Student: The target is a bacterial acyl-CoA thioesterase, with this sequence: MKYYKISHLVKSEDLNHHGTLFAGRSAEWLVEAAFVAAASQHGRPQDVLCVNIHGFTFTKPVQKGDIITFYSRVAKVGTTSITVYVKVMSEIHGTTHVDGYLTFVCVEPDTKRKRPHGIVMDETTDEEEIQIRQRAETLSH

The starting design is a 66-residue minibinder: MTLVERYAERFERIFENLPDSATLEINYDFDDDDESMTAEDLIEDALRQGRPNAAALLAYAYLRLN

Predicted starting complex, target first:
């Protein structure tokens, strides 16, 4: 599946009282990045709702002036659900901060009734993507 | 204030109150094949499961896009 990419500069307004990136801001950016992948594959952003965040642990401080990039891709599809993998990396330090999964459901435009999305997973031979997909299959909802 | 509005406000507070060293996890159990439930039904179902943070996430997403 296609990777989507969003980068953010960590600014003074993004900091907690310790002078590092506020965890709430990281969480906001994380959900946005996952939403971009799900909504772009679905094609109707207003019809895609986040229902699960499958655990992200924010333990490593992010400093002012760092540039963090959120890489997201669809890792699994159910009938009405889309599960997205997100990896968060520092561009300045070349390190991974956190990765994990979110799940979205699709709804019909007018009724907002939960509906099948018709998305199918493509074929892949990339080892990293295969492992990402295999991990996604172990998640419960 | 409506149920949906109340839980959308709750969601905003979840992120505002995250500790610096936190695990973000919001879980909702649903039947992937079920097509009978609306977005508002999903919010109420999350509440019946005792999962107010999942109801908050759903309500916030619902209000932003409607």
């Amino acid at each position: 599946m296609k990777y989507y990419k969003i980068s953010h500069l960590v600014k003074s307004e993004d900091l907690n009282h310790h002078g590092t990136l506020f965890a709430g801001r990281s969480a906001e950016w994380l959900v946005e990045a996952a939403f971009v992948a799900a909504a772009s594959q679905h094609g109707r952003p207003q019809d895609v709702l986040c229902v699960n965040i499958h655990g992200f642990t924010f333990t490593k401080p992010v400093q002012k002036g760092d540039i963090i990039t959120f890489y997201s891709r669809v890792a699994k599809v159910g009938t009405t659900s889309i599960t997205v993998y997100v990896k968060v990396m520092s561009e300045i330090h070349g390190t991974t901060h956190v990765d994990g999964y979110l799940t979205f459901v699709c709804v019909e435009p007018d009724t907002k009734r939960k509906r099948p999305h018709g998305i199918v997973m493509d074929e892949t031979t990339d080892e990293e993507e295969i492992q990402i997909r295999q991990r996604a299959e172990t998640l419960s909802h | 204030m409506t149920l949906v509005e109340r839980y959308a406000e709750r969601f905003e507070r979840i992120f505002e109150n995250l500790p610096d060293s936190a695990t973000l996890e919001i879980n909702y159990d649903f039947d992937d094949d079920d097509e009978s439930m609306t977005a508002e039904d999903l919010i109420e179902d999350a509440l019946r499961q005792g999962r107010p943070n999942a109801a908050a996430l759903l309500a916030y997403a619902y209000l932003r896009l409607n």

Where does it sit on the target?

Tutor: It pairs a short strand with the target's I53 to F58 stretch. Its first helix lies against target G24, A27 and E28, a long acidic loop reaches target T79 to S81 and K112 to P116, and its third helix covers target L49 to I53. These structures and every effect on binding are computed predictions, not measurements. Each step is compared with the parent, the best design so far.

Student: What does Y28W+S36T do?

Tutor: Predicted affinity decreases, so the start remains the parent. Binder Y28 and S36 make backbone hydrogen bonds to target N52 and R113, respectively. Instead, W28 rests on target V51, and T36 on target K112 and R113. The pose shifts, and binder L24 loses its packing on target I53 and its backbone bond to G55. Disturbed strand pairing may be the cost, though neither mutation can be blamed alone.

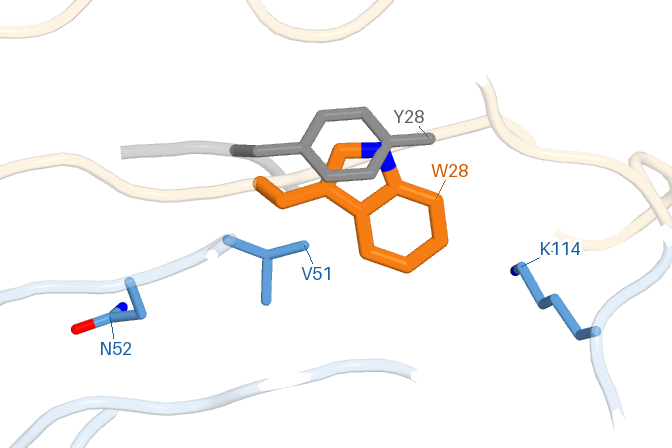
Y28W beside target V51, N52 and K114, with the old side chain gray, the new one orange and target residues blue. Only one of the repeated predictions is pictured each time, with dashes for its possible hydrogen bonds; the discussion ignores those that don't recur across predictions.

Student: And N27D+L58I?

Tutor: This pair outperforms the parent in silico and is carried forward. Binder position 27 only grazes the target either way. In the third helix, L58 touches target L49 and V51, whereas I58 touches just V51. The branched isoleucine may fit that nonpolar surface better, but the contacts offer no clear explanation.

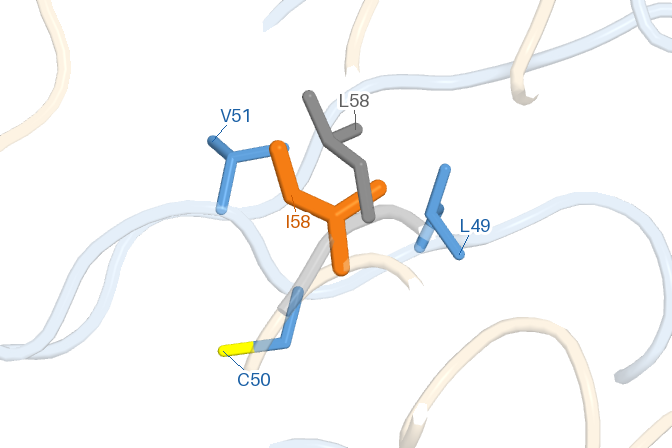
L58I with target L49, C50 and V51.

Student: What happens with Y62L?

Tutor: The design is expected to be a stronger binder and becomes the parent. Y62 lies against target K112, while L62 keeps that contact and adds target L49. Nearby, binder N66 gains a hydrogen bond to the backbone of target V48, although binder L65 leaves target Q46. Replacing the bulky ring plausibly lets the helix end settle against the target strand.

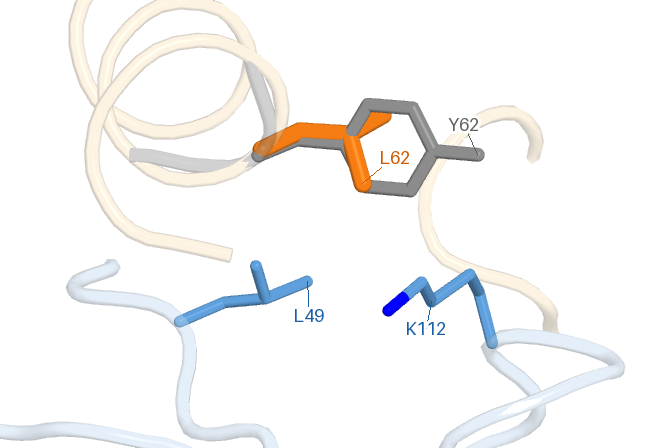
Y62L with target L49 and K112.

Student: How about D27N+A61T?

Tutor: Predicted affinity increases, and both mutations are kept. Binder position 27 returns to asparagine, still at the fringe. T61 keeps alanine's packing on target L49 and C50 and adds a hydrogen bond to the C50 backbone. Binder L57 gains contact with target I53, while binder N66 loses its bond to target K112. Threonine offers both a methyl and a hydroxyl, which probably suits this strand, but its effect is not isolated.

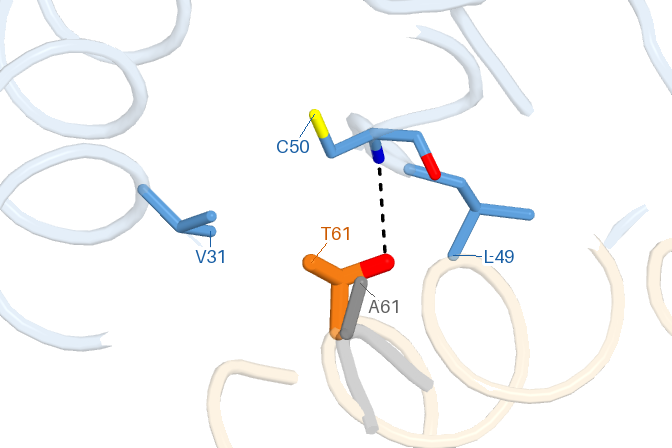
A61T with target V31, L49 and C50.

Student: What does P19A change?

Tutor: Predicted affinity is about the same, so the parent stays. Neither proline nor alanine makes lasting contact with the target from this binder loop, and proline's rigidity appears unnecessary here.

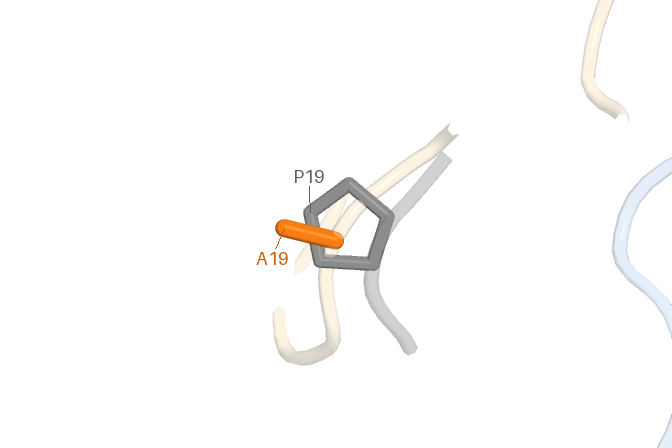
P19A, with no target residue close enough to draw.

Student: And T23L+N66H?

Tutor: That variant is less likely to bind, by the model, and is dropped. L23 still touches target G55 but cannot make threonine's hydrogen bond to target T57. H66 keeps the bond to the target V48 backbone, trades the one to D47 for bonds to Q46 and K112, and adds packing on target F35 and L49. Binder S36 also loses its bond to target R113. The lost polar contacts may outweigh the gains, though either mutation could be responsible.

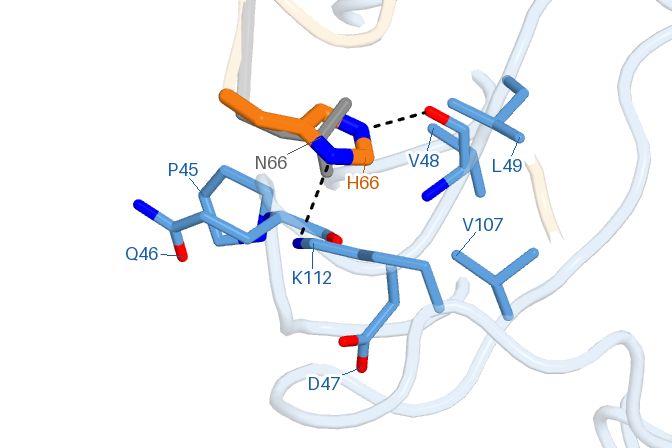
N66H with target Q46, D47, V48, L49 and K112.

Student: What comes of E25T+M37F?

Tutor: It performs about like the parent in silico and is not kept. Binder E25 rests on target G55, which the shorter T25 only brushes. F37 makes the same bond to target K114 as M37, from backbone to backbone, which may explain why such a different side chain is tolerated.

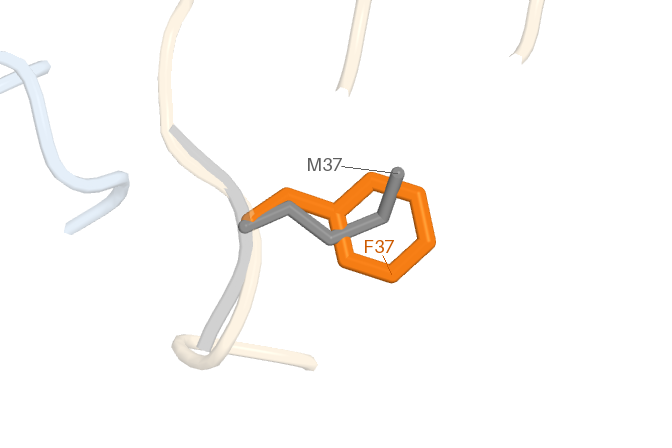
M37F, with no target residue near enough to show.

Student: What about D33S?

Tutor: The two designs are level by the score, and the parent keeps D33. Serine gives up aspartate's hydrogen bond to target T79, and binder D32 loses a backbone bond to target T80. Those bonds seem dispensable, perhaps because D32 has other links to the same target loop.

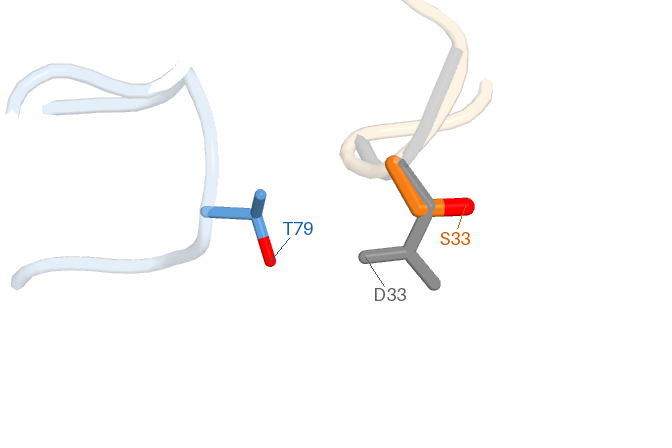
D33S with target T79.

Student: How does F15L fare?

Tutor: It is superior by the score and becomes the parent. In the first helix, F15 lies on target A23, G24 and A27, whereas L15 lies on target E28. Binder L18 gains contact with target G24, and binder L24 with target I53. Binder F11 loses its packing on target A27 and E28, but binder E12 also no longer sits close to that negative E28. The smaller side chain may let its neighbors repack while easing charge repulsion.

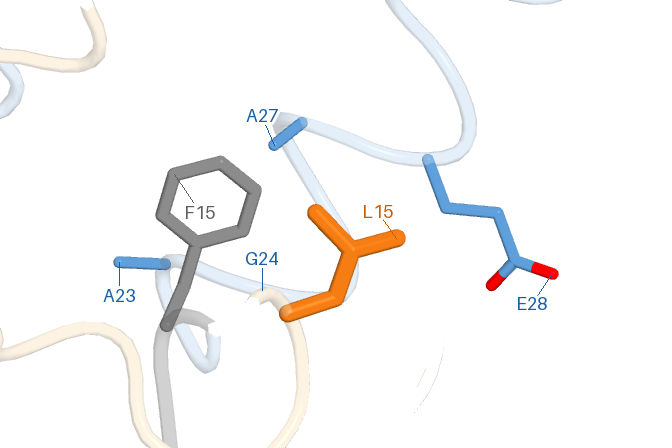
F15L with target A23, G24, A27 and E28.

Student: And A54T+L62R?

Tutor: This design is expected to be a weaker binder, so neither mutation stays. Binder position 54 hardly reaches target V51 in either form. R62 retains leucine's contact with target L49 but loses the one with K112. A positive arginine beside that lysine is a plausible cause, although A54T may contribute.

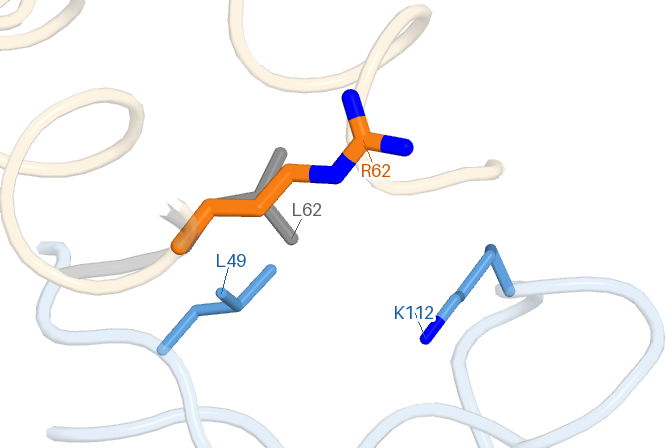
L62R with target L49 and K112.

Student: What does E35T do?

Tutor: Predicted affinity holds steady, and the parent is unchanged. Both glutamate and threonine lean on target P116, which suggests that this binder loop position does not need a negative charge.

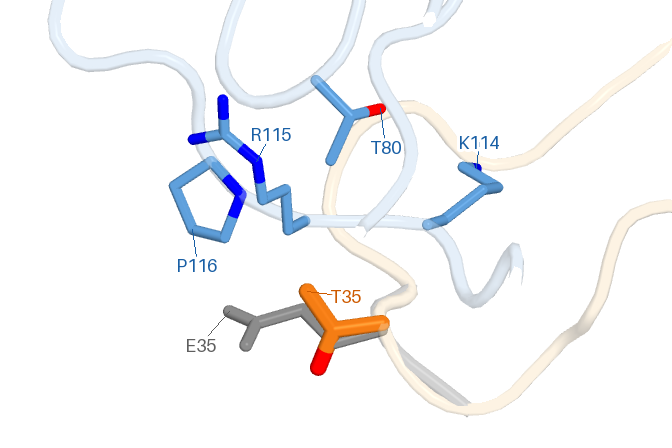
E35T with target T80, K114, R115 and P116.

Student: How about D29Q+E35D?

Tutor: By the model, it is about as likely to bind as the parent, which stays. Q29 packs against target H141, which D29 only skims, while the shorter D35 loses glutamate's packing on target P116. The effects could cancel, or both could be small.

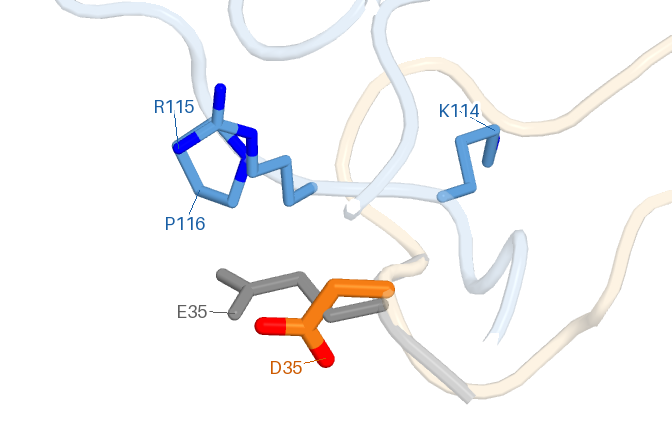
E35D with target K114, R115 and P116.

Student: What happens with A54V+L62E?

Tutor: It roughly matches the parent in silico and is not carried forward. V54, like alanine, scarcely meets target V51. E62 keeps leucine's contacts with target L49 and K112, so this position apparently need not be strictly hydrophobic. Glutamate can pack through its methylene groups, and its charge should suit a nearby lysine better than arginine's does. The differing mutations at binder position 54 make that comparison tentative.

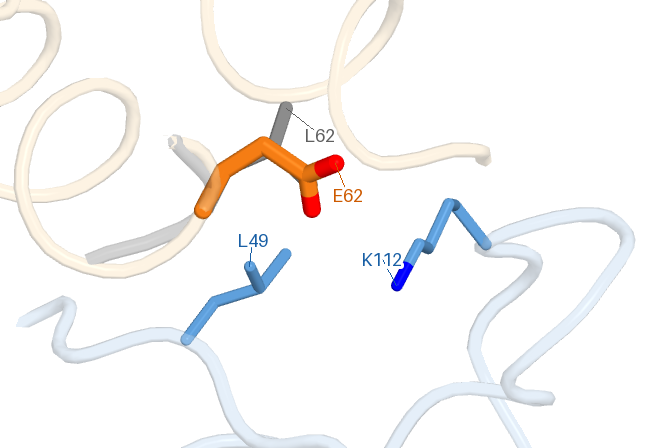
L62E with target L49 and K112.

Student: And T23S?

Tutor: Predicted affinity is essentially unchanged, so binder T23 stays. Serine preserves the hydroxyl and the hydrogen bond to target T57, suggesting that threonine's methyl group adds little.

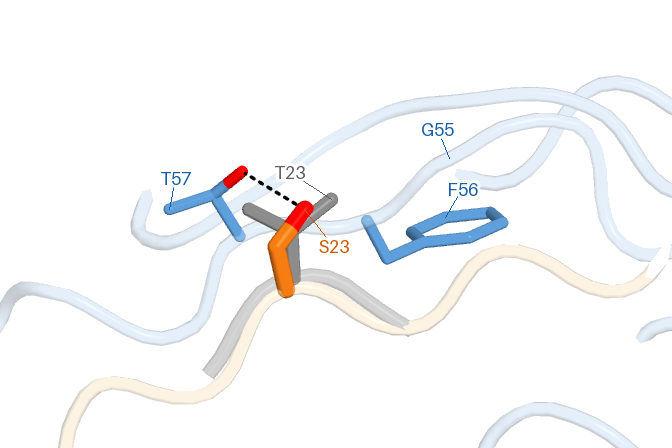
T23S with target G55, F56 and T57.

Student: What about T23N at the same position?

Tutor: It also ties with the parent by the score and is not adopted. Asparagine bonds to target T57 too, and binder D20 gains a hydrogen bond to target H18. Three polar side chains therefore do about equally well here. That fits the idea that losing this bond hurts T23L+N66H, without proving it.

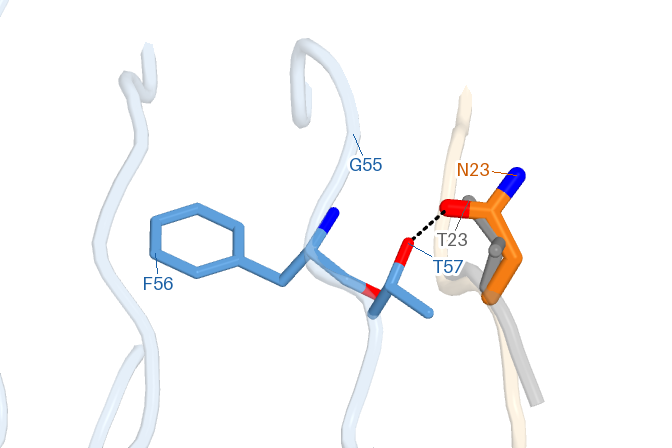
T23N with target G55, F56 and T57.

Student: How does L18F fare?

Tutor: It is expected to bind about as well as the parent, which keeps L18. Leucine touches target A23, G24 and F58, while phenylalanine keeps A23 and F58 but loses G24. Binder L15 gains contact with target A27, and binder T23 with target G55, so the ring seems to redistribute packing without improving it.

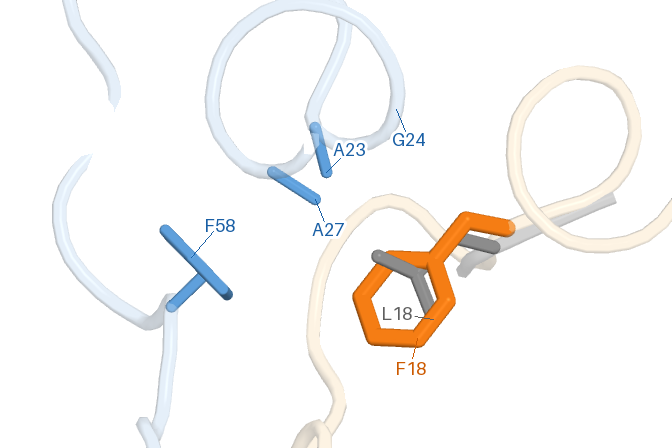
L18F with target A23, G24, A27 and F58.

Student: Which design ranks best overall?

Tutor: The one carrying F15L+L58I+A61T+Y62L. It is far superior to the start by the score, and its interface is predicted with confidence. Its sequence is: MTLVERYAERFERILENLPDSATLEINYDFDDDDESMTAEDLIEDALRQGRPNAAALIAYTLLRLN

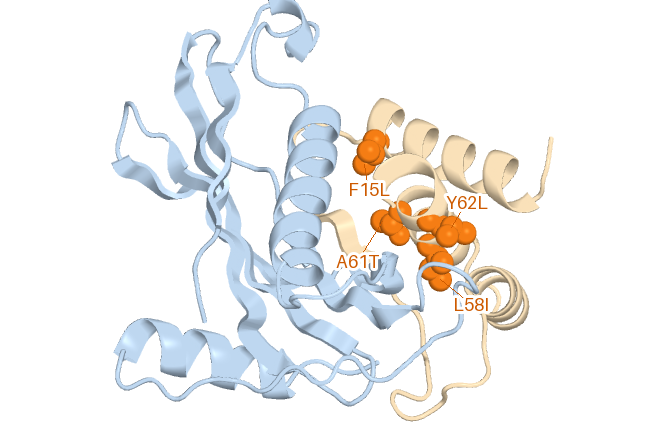
The whole final complex, with the target pale blue, the binder pale orange and side chains that differ from the start as orange spheres.

Student: So what does this target want from a binder?

Tutor: The predictions favor backbone pairing flanked by close packing. Binder A22, L24 and I26 pair with the target's I53 to F58 stretch, with a small hydrogen-bonding side chain at binder position 23 facing target T57. In the long loop, binder F30 covers target V51, T103 and V105, binder D32 bonds to target T79 through S81, and the backbone holds target K112 and K114. F30 and D32 are never varied, so their importance is inferred from contacts alone.

On the helices, the predictions favor medium-sized side chains: leucine over phenylalanine at binder position 15, and leucine over tyrosine at 62, where glutamate also appears tolerated. The best design puts a nonpolar I58 on target L49 and V51 and a hydrogen-bonding T61 at the target C50 backbone, though each arrives with a second mutation. Binder positions 19, 33 and 35 accept the substitutions tried. The things to avoid, each inferred from paired mutations, are added bulk at binder positions 28 and 36 that shifts the strand, a nonpolar side chain at 23, and a positive charge at 62 beside target K112.